Designing a minibinder against single-stranded DNA-binding protein

A phenylalanine sits among the strands of single-stranded DNA-binding protein from Pseudomonadota, in a site that also takes in loops and a short helical stretch. Our binder is a 94-residue, two-helix design.

Target sequence: MARGINKVILIGTLGNDPDVKHLPNTNCMATISVATNESWKDKTTGELKTKTEWHRVVLFGKVAEIAEQYLTKGSQVYIEGKLQTKKWTDQTGQDKYSTDVVVDMMGQLQMLGGKPTLPNSTNQNQAATLAVKPPTKEALEMEDSIPF

Starting binder: HGEESEEEERERFIRFLRRMIRALYRRLLPLQDEIGDLLYAMYQTFERKEREGDSEELERRMNALARAVDALKRGANALERMINILMRILRRLQ

All structures and changes in binding here are computed predictions, and none has been checked by measurement. Each step alters the incumbent, the best design so far, and is judged against it. Substituted residues belong to the binder, and the partners they touch belong to the target.

Step 1. What does arginine do in place of Tyr40? This first-helix tyrosine lies against the target's Phe60, Gln84, Lys86 and Val102 and hydrogen-bonds to Asp100. Result: The variant underperforms badly in silico and cannot be placed reliably. A flexible, charged chain is probably a poor match for a surface that held a flat ring.

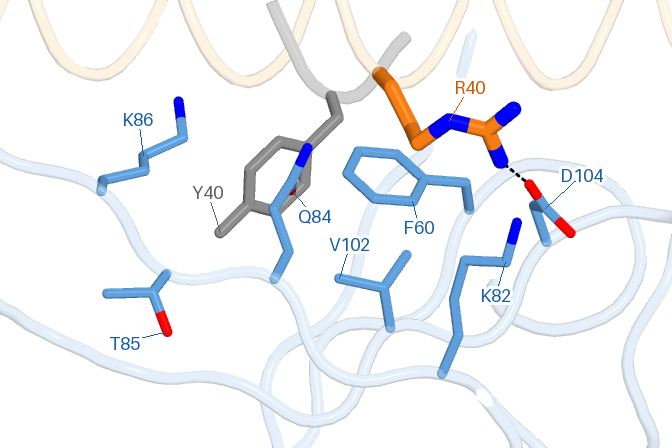
Arginine in place of Tyr40 near Phe60, Gln84 and Lys86, with the old side chain gray, the new one orange and target residues blue. The close-ups each come from a single predicted structure, whose polar contacts are dashed; the text counts only contacts that most of the models share.

Step 2. How does histidine fare in place of Tyr40, against the same residues? Result: It is computed to be strongly unfavorable, with no dependable binding arrangement. Its smaller ring may be unable to cover Phe60 and reach Asp100 at once.

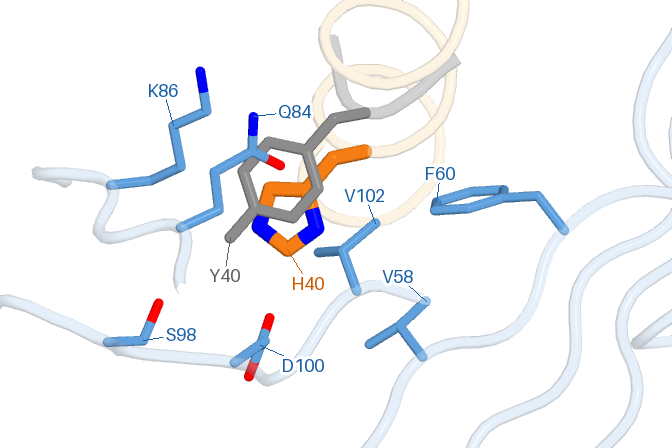
Histidine in place of Tyr40, with the target's Phe60, Asp100 and Val102.

Step 3. What about aspartate in place of Tyr40, near the target's Lys86 and Asp100? Result: It underperforms by a wide margin in silico, and its placement is uncertain. Aspartate offers little packing surface and may repel Asp100.

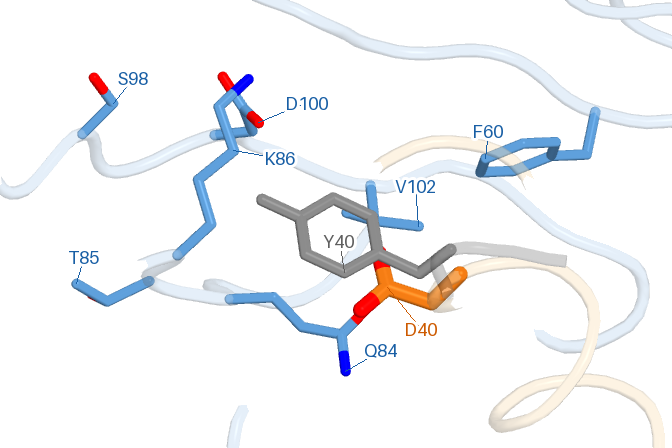
Aspartate in place of Tyr40, overlaid on the earlier design's pose, near the target's Phe60, Lys86 and Asp100.

Step 4. What happens with arginine in place of Tyr43? This ring rests on the target's Met29, Thr31, Val58 and Phe60 and hydrogen-bonds to Arg56 and Lys86. Result: The substitution is computed to be highly unfavorable, and no trustworthy complex emerges. Lost ring packing and added positive charge beside Arg56 and Lys86 are likely causes.

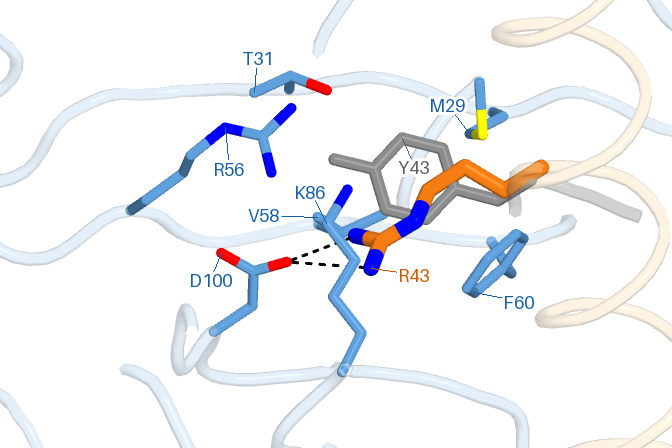
Arginine in place of Tyr43, with the target's Met29, Arg56, Phe60 and Lys86.

Step 5. How does leucine do in place of Tyr40, the ring on Phe60 and Val102? Result: It heavily underperforms in silico, leaving the docking unresolved. Taken together, the replacements suggest this spot needs tyrosine's broad ring, its hydroxyl, or both.

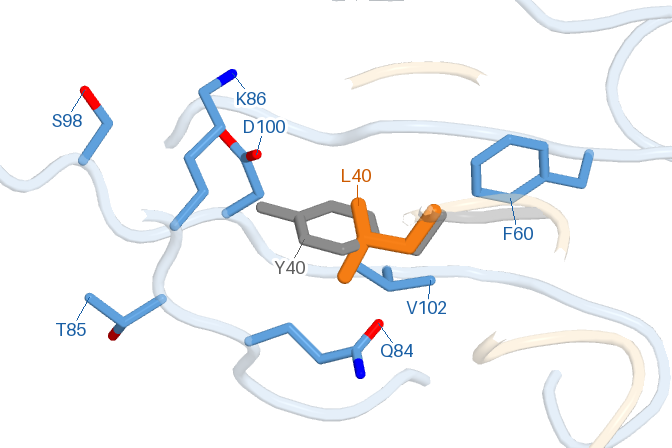
Leucine in place of Tyr40, overlaid on the earlier design's pose, near the target's Phe60, Asp100 and Val102.

Step 6. What follows from serine in place of Met42, which leans on the target's Leu23 and Pro24? Result: Serine is computed to be unfavorable, and the binder's position becomes doubtful. It is probably too short and polar to cover those nonpolar partners.

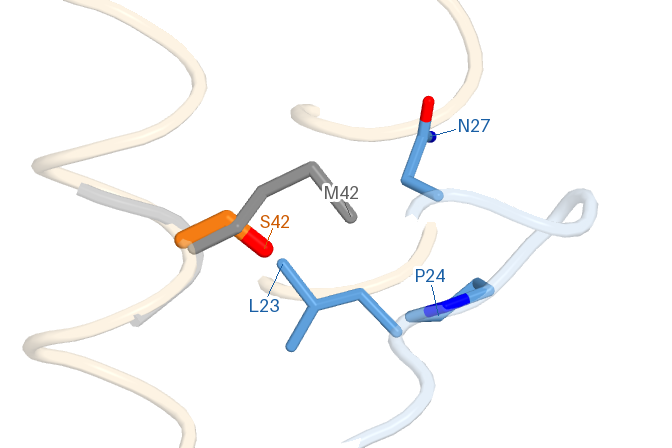
Serine in place of Met42, beside the target's Leu23, Pro24 and Asn27.

Step 7. What about isoleucine in place of Leu39, together with valine in place of Glu47? The leucine touches the target's Asn27 and Phe60, and the glutamate pairs with Arg56 and Lys86. Result: The combination underperforms severely in silico, without a credible docked model. Valine cannot form salt bridges and isoleucine branches differently, but their effects cannot be separated.

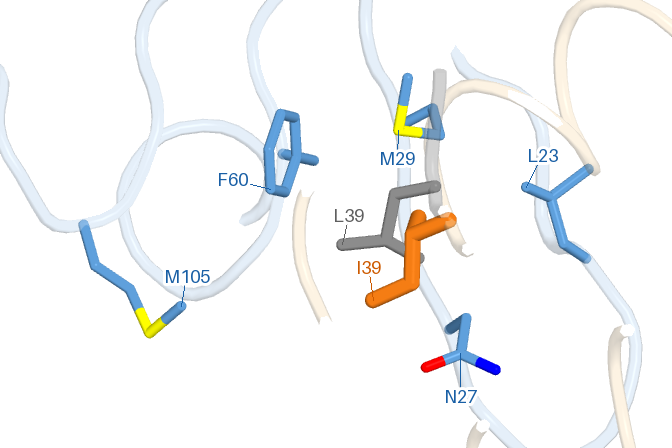
Isoleucine in place of Leu39, near the target's Asn27, Phe60 and Met105.

Step 8. What does leucine do in place of Val69, a second-helix residue that only grazes the target's Asn27? Result: It underperforms in silico. Leucine also just brushes Asn27, while the binder's Ala66 loses touch with Asn25. The extra bulk may nudge the helix away.

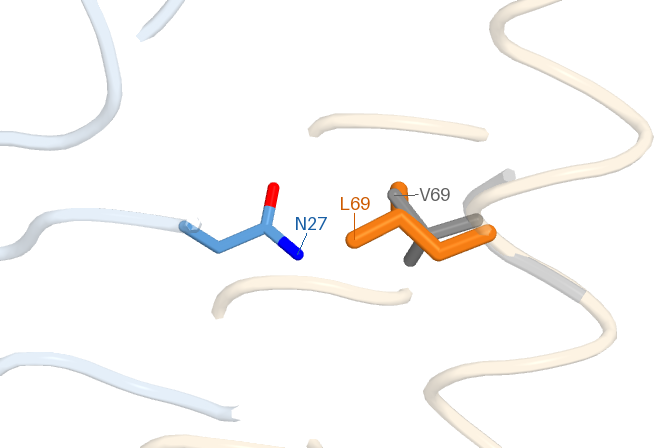
Leucine in place of Val69, next to the target's Asn27.

Step 9. How does aspartate fare in place of Tyr43, beside the target's Arg56 and Lys86? Result: The change is computed to be unfavorable, with no settled placement. Its charge suits those neighbors, but probably cannot make up for the ring's packing on Met29, Val58 and Phe60.

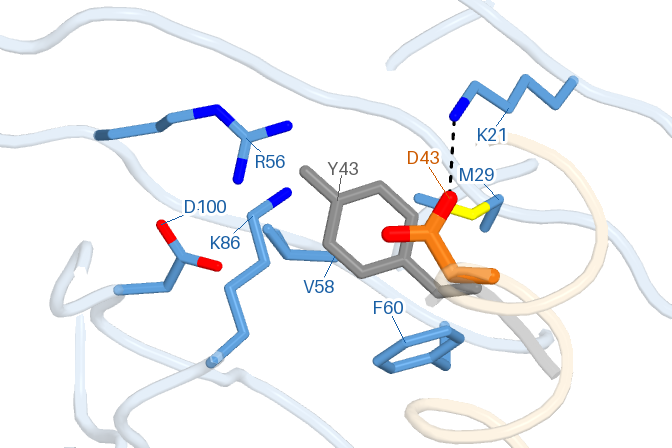
Aspartate in place of Tyr43, with the target's Arg56, Val58, Phe60 and Lys86.

Step 10. What happens with leucine in place of Tyr25, which rests on the target's Thr136 and Ala139? Result: The variant outperforms in silico and becomes the incumbent. Leucine keeps those partners and adds Leu140. Elsewhere, the binder's Ile21 meets Met142, Met87 meets Ala139, and Arg91 forms a salt bridge with Glu138. A smaller side chain may let the target's helix settle closer.

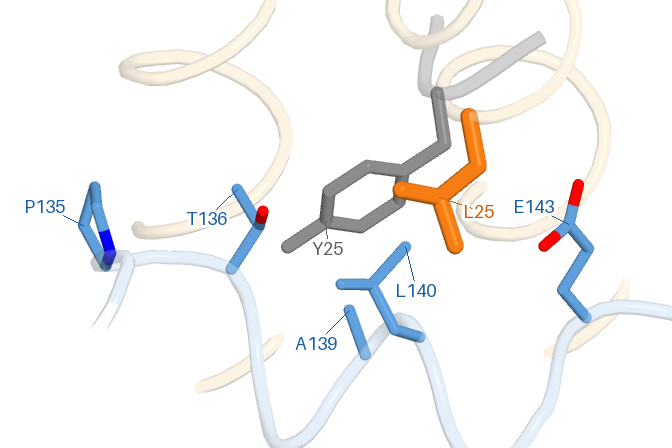
Leucine in place of Tyr25, with the target's Thr136, Ala139 and Leu140.

Step 11. What about tyrosine in place of Glu80, which lies against the target's Pro135? Result: It is computed to be very unfavorable. The ring reaches both Pro135 and Thr136, but the binder's Ile21 leaves Met142, Met87 leaves Glu138, and Tyr43 stops packing on Lys86. Its bulk may displace the target's helical segment.

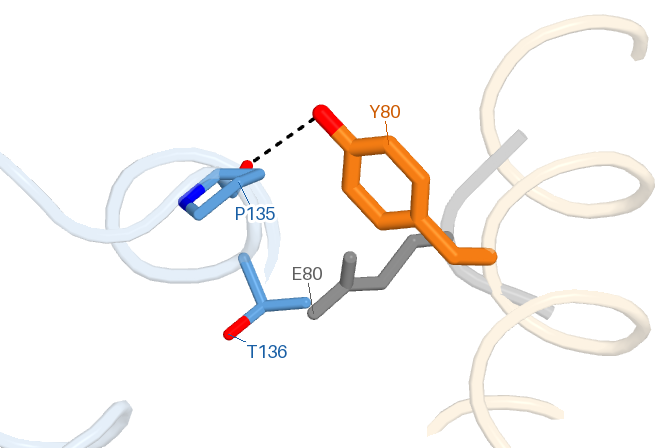
Tyrosine in place of Glu80, beside the target's Pro135 and Thr136.

Step 12. How does lysine do in place of Ile83, which touches the target's Thr136? Result: It roughly ties in silico, so the incumbent stays. Lysine finds no lasting partner, and the binder's Leu25 and Met87 lose some packing on the target's helix. The contacts do not explain why this costs so little.

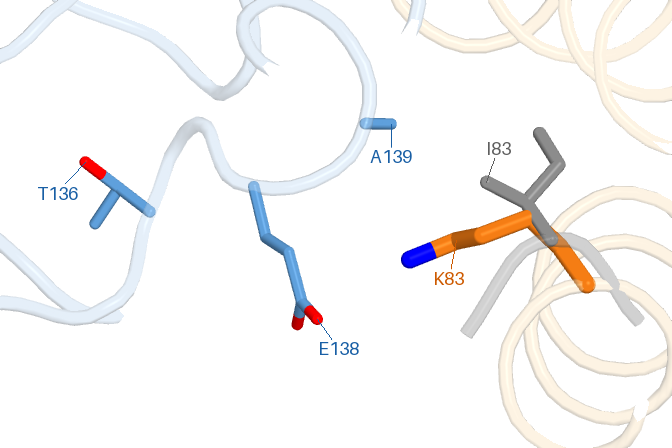
Lysine in place of Ile83, near the target's Thr136, Glu138 and Ala139.

Step 13. What does glutamate do in place of Tyr43, the ring spanning Met29, Val58 and Phe60? Result: It underperforms in silico. Glutamate forms salt bridges with Arg56 and Lys86 and still touches Met29 and Phe60, but gives up Thr31 and Val58. The binder's Arg51 also leaves Trp88. As with aspartate, matching charge seems not to replace the ring.

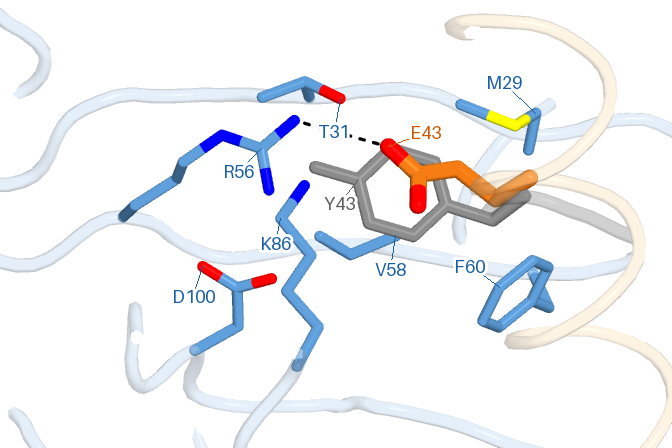
Glutamate in place of Tyr43, with the target's Met29, Arg56, Phe60 and Lys86.

Step 14. What follows from alanine in place of Asn84, which skims the target's Pro135? Result: The substitution is computed to be about neutral and is not kept. Alanine settles on Pro135 while the binder's Ile21 loses Met142, perhaps an even trade.

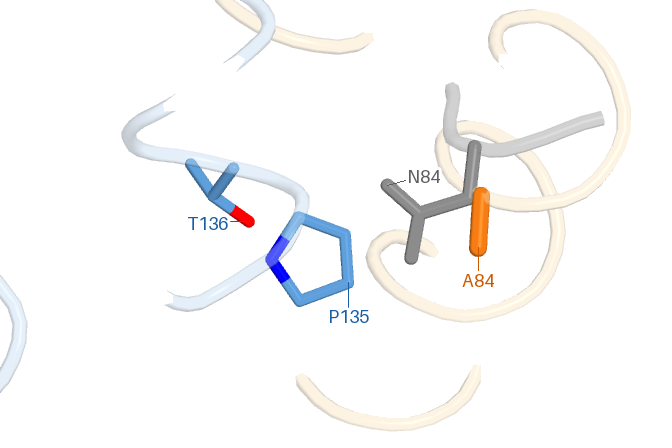
Alanine in place of Asn84, near the target's Pro135 and Thr136.

Step 15. How does glutamine fare in place of Lys73, which hydrogen-bonds to the target's Asn27? Result: In silico, it underperforms sharply. Glutamine holds no stable contact, and the binder's Ile21 again parts from Met142. Lysine's reach or charge may be what secures this loop.

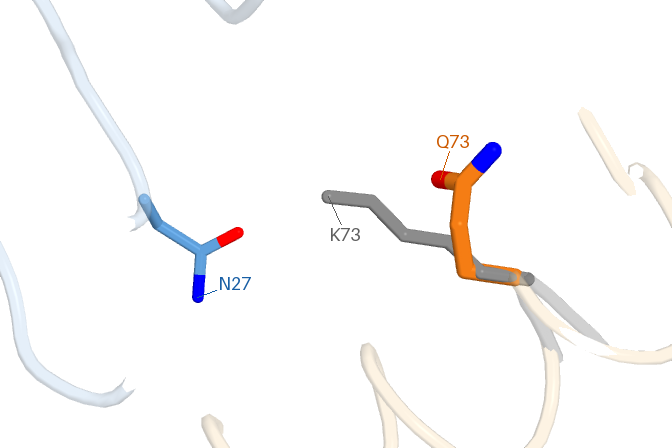
Glutamine in place of Lys73, next to the target's Asn27.

Step 16. What about arginine in place of Leu29, which nestles against the target's Met106 and Leu140? Result: Arginine is computed to be strongly unfavorable. It keeps Leu140 but loses Met106. The binder's Arg22 and Leu25 gain Glu143, while Tyr43 stops packing on Lys86 and Ala66 on Asn25. A charge probably sits poorly between these greasy partners.

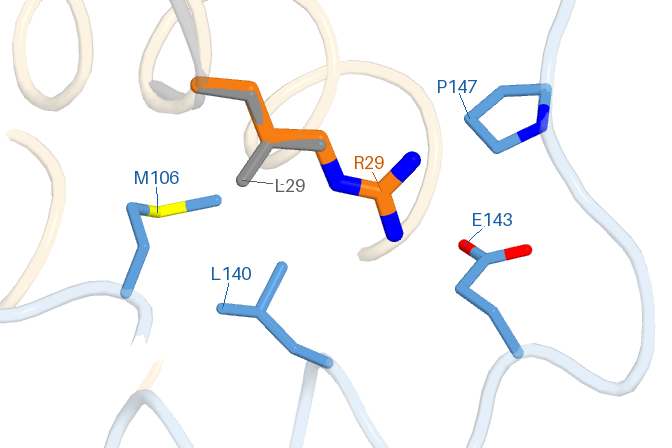
Arginine in place of Leu29, with the target's Met106, Leu140 and Glu143.

Step 17. What happens with tyrosine in place of Gln32, plus asparagine in place of Arg67? In the incumbent, the glutamine touches the target's Met106 and the arginine hardly reaches Asn25. Result: The pair is computed to be favorable, and both are carried forward. Tyrosine spreads across Met105, Met106 and Pro135, asparagine stays at the fringe of Asn25, and the binder's Arg22 picks up Glu143. Wider nonpolar packing is a plausible reason, though neither substitution is tested alone.

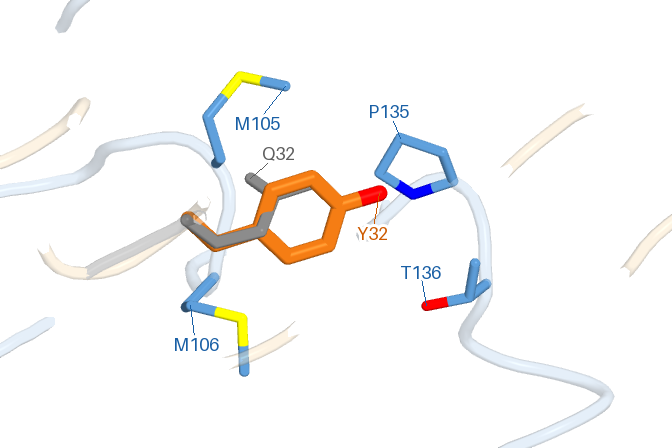
Tyrosine in place of Gln32, with the target's Met105, Met106 and Pro135.

Step 18. How does tryptophan do in place of Leu39, which sits on the target's Asn27 and Phe60? Result: Tryptophan outperforms in silico and is kept. It hydrogen-bonds to Asn27 and covers Phe60, Gly61, Asp104 and Met105. The binder's Ile35 gains Met105 and Met42 gains Asn27, although Asp37 loses its salt bridge to Lys82, and packing by Arg22 on Glu143 and Tyr40 on Asp100 fades. The large ring likely fills room that leucine leaves empty.

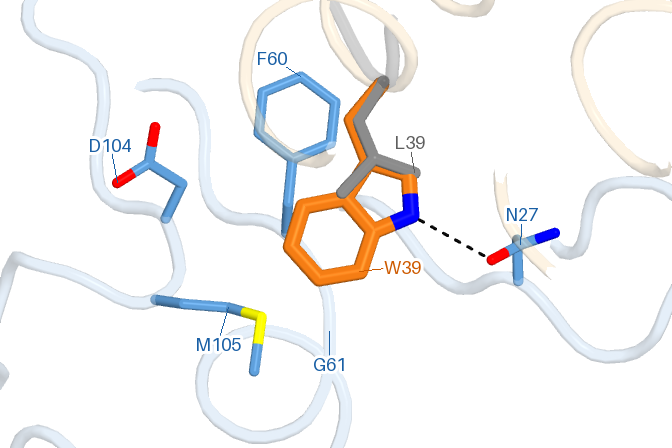
Tryptophan in place of Leu39, with the target's Asn27, Phe60, Gly61, Asp104 and Met105.

The best design overall carries Leu25, Tyr32, Trp39 and Asn67. It far outperforms the start in silico, with a confidently predicted interface.

Final binder: HGEESEEEERERFIRFLRRMIRALLRRLLPLYDEIGDLWYAMYQTFERKEREGDSEELERRMNALANAVDALKRGANALERMINILMRILRRLQ

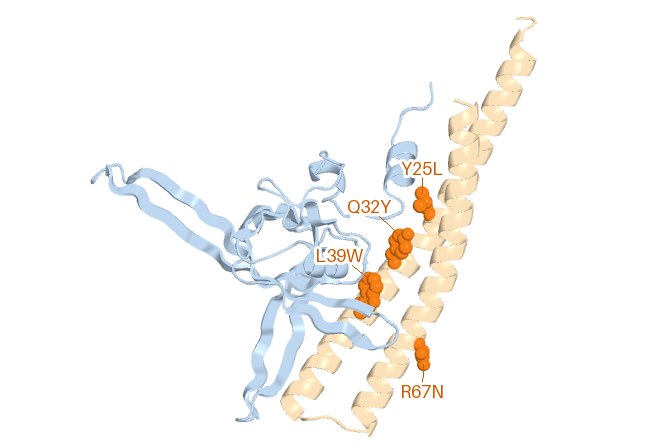
The final complex, with the target pale blue, the binder pale orange and side chains that differ from the start as orange spheres.

What does this target want? The predictions favor an aromatic cluster around its Phe60, with tryptophan at binder position 39 and tyrosines at 40 and 43, each pairing ring packing with hydrogen bonding. They favor leucines at 25 and 29 toward the target's helix and Met106, methionine at 42 against Leu23, and lysine at 73 near Asn27. With less certainty, since these were changed only in pairs, they support tyrosine at 32 over the target's methionines and glutamate at 47 facing Arg56 and Lys86.

The predictions argue against replacing Tyr40 or Tyr43 with smaller or charged residues, putting arginine at 29 or serine at 42, and adding bulk at 69 or 80. Binder positions 83 and 84 appear more forgiving.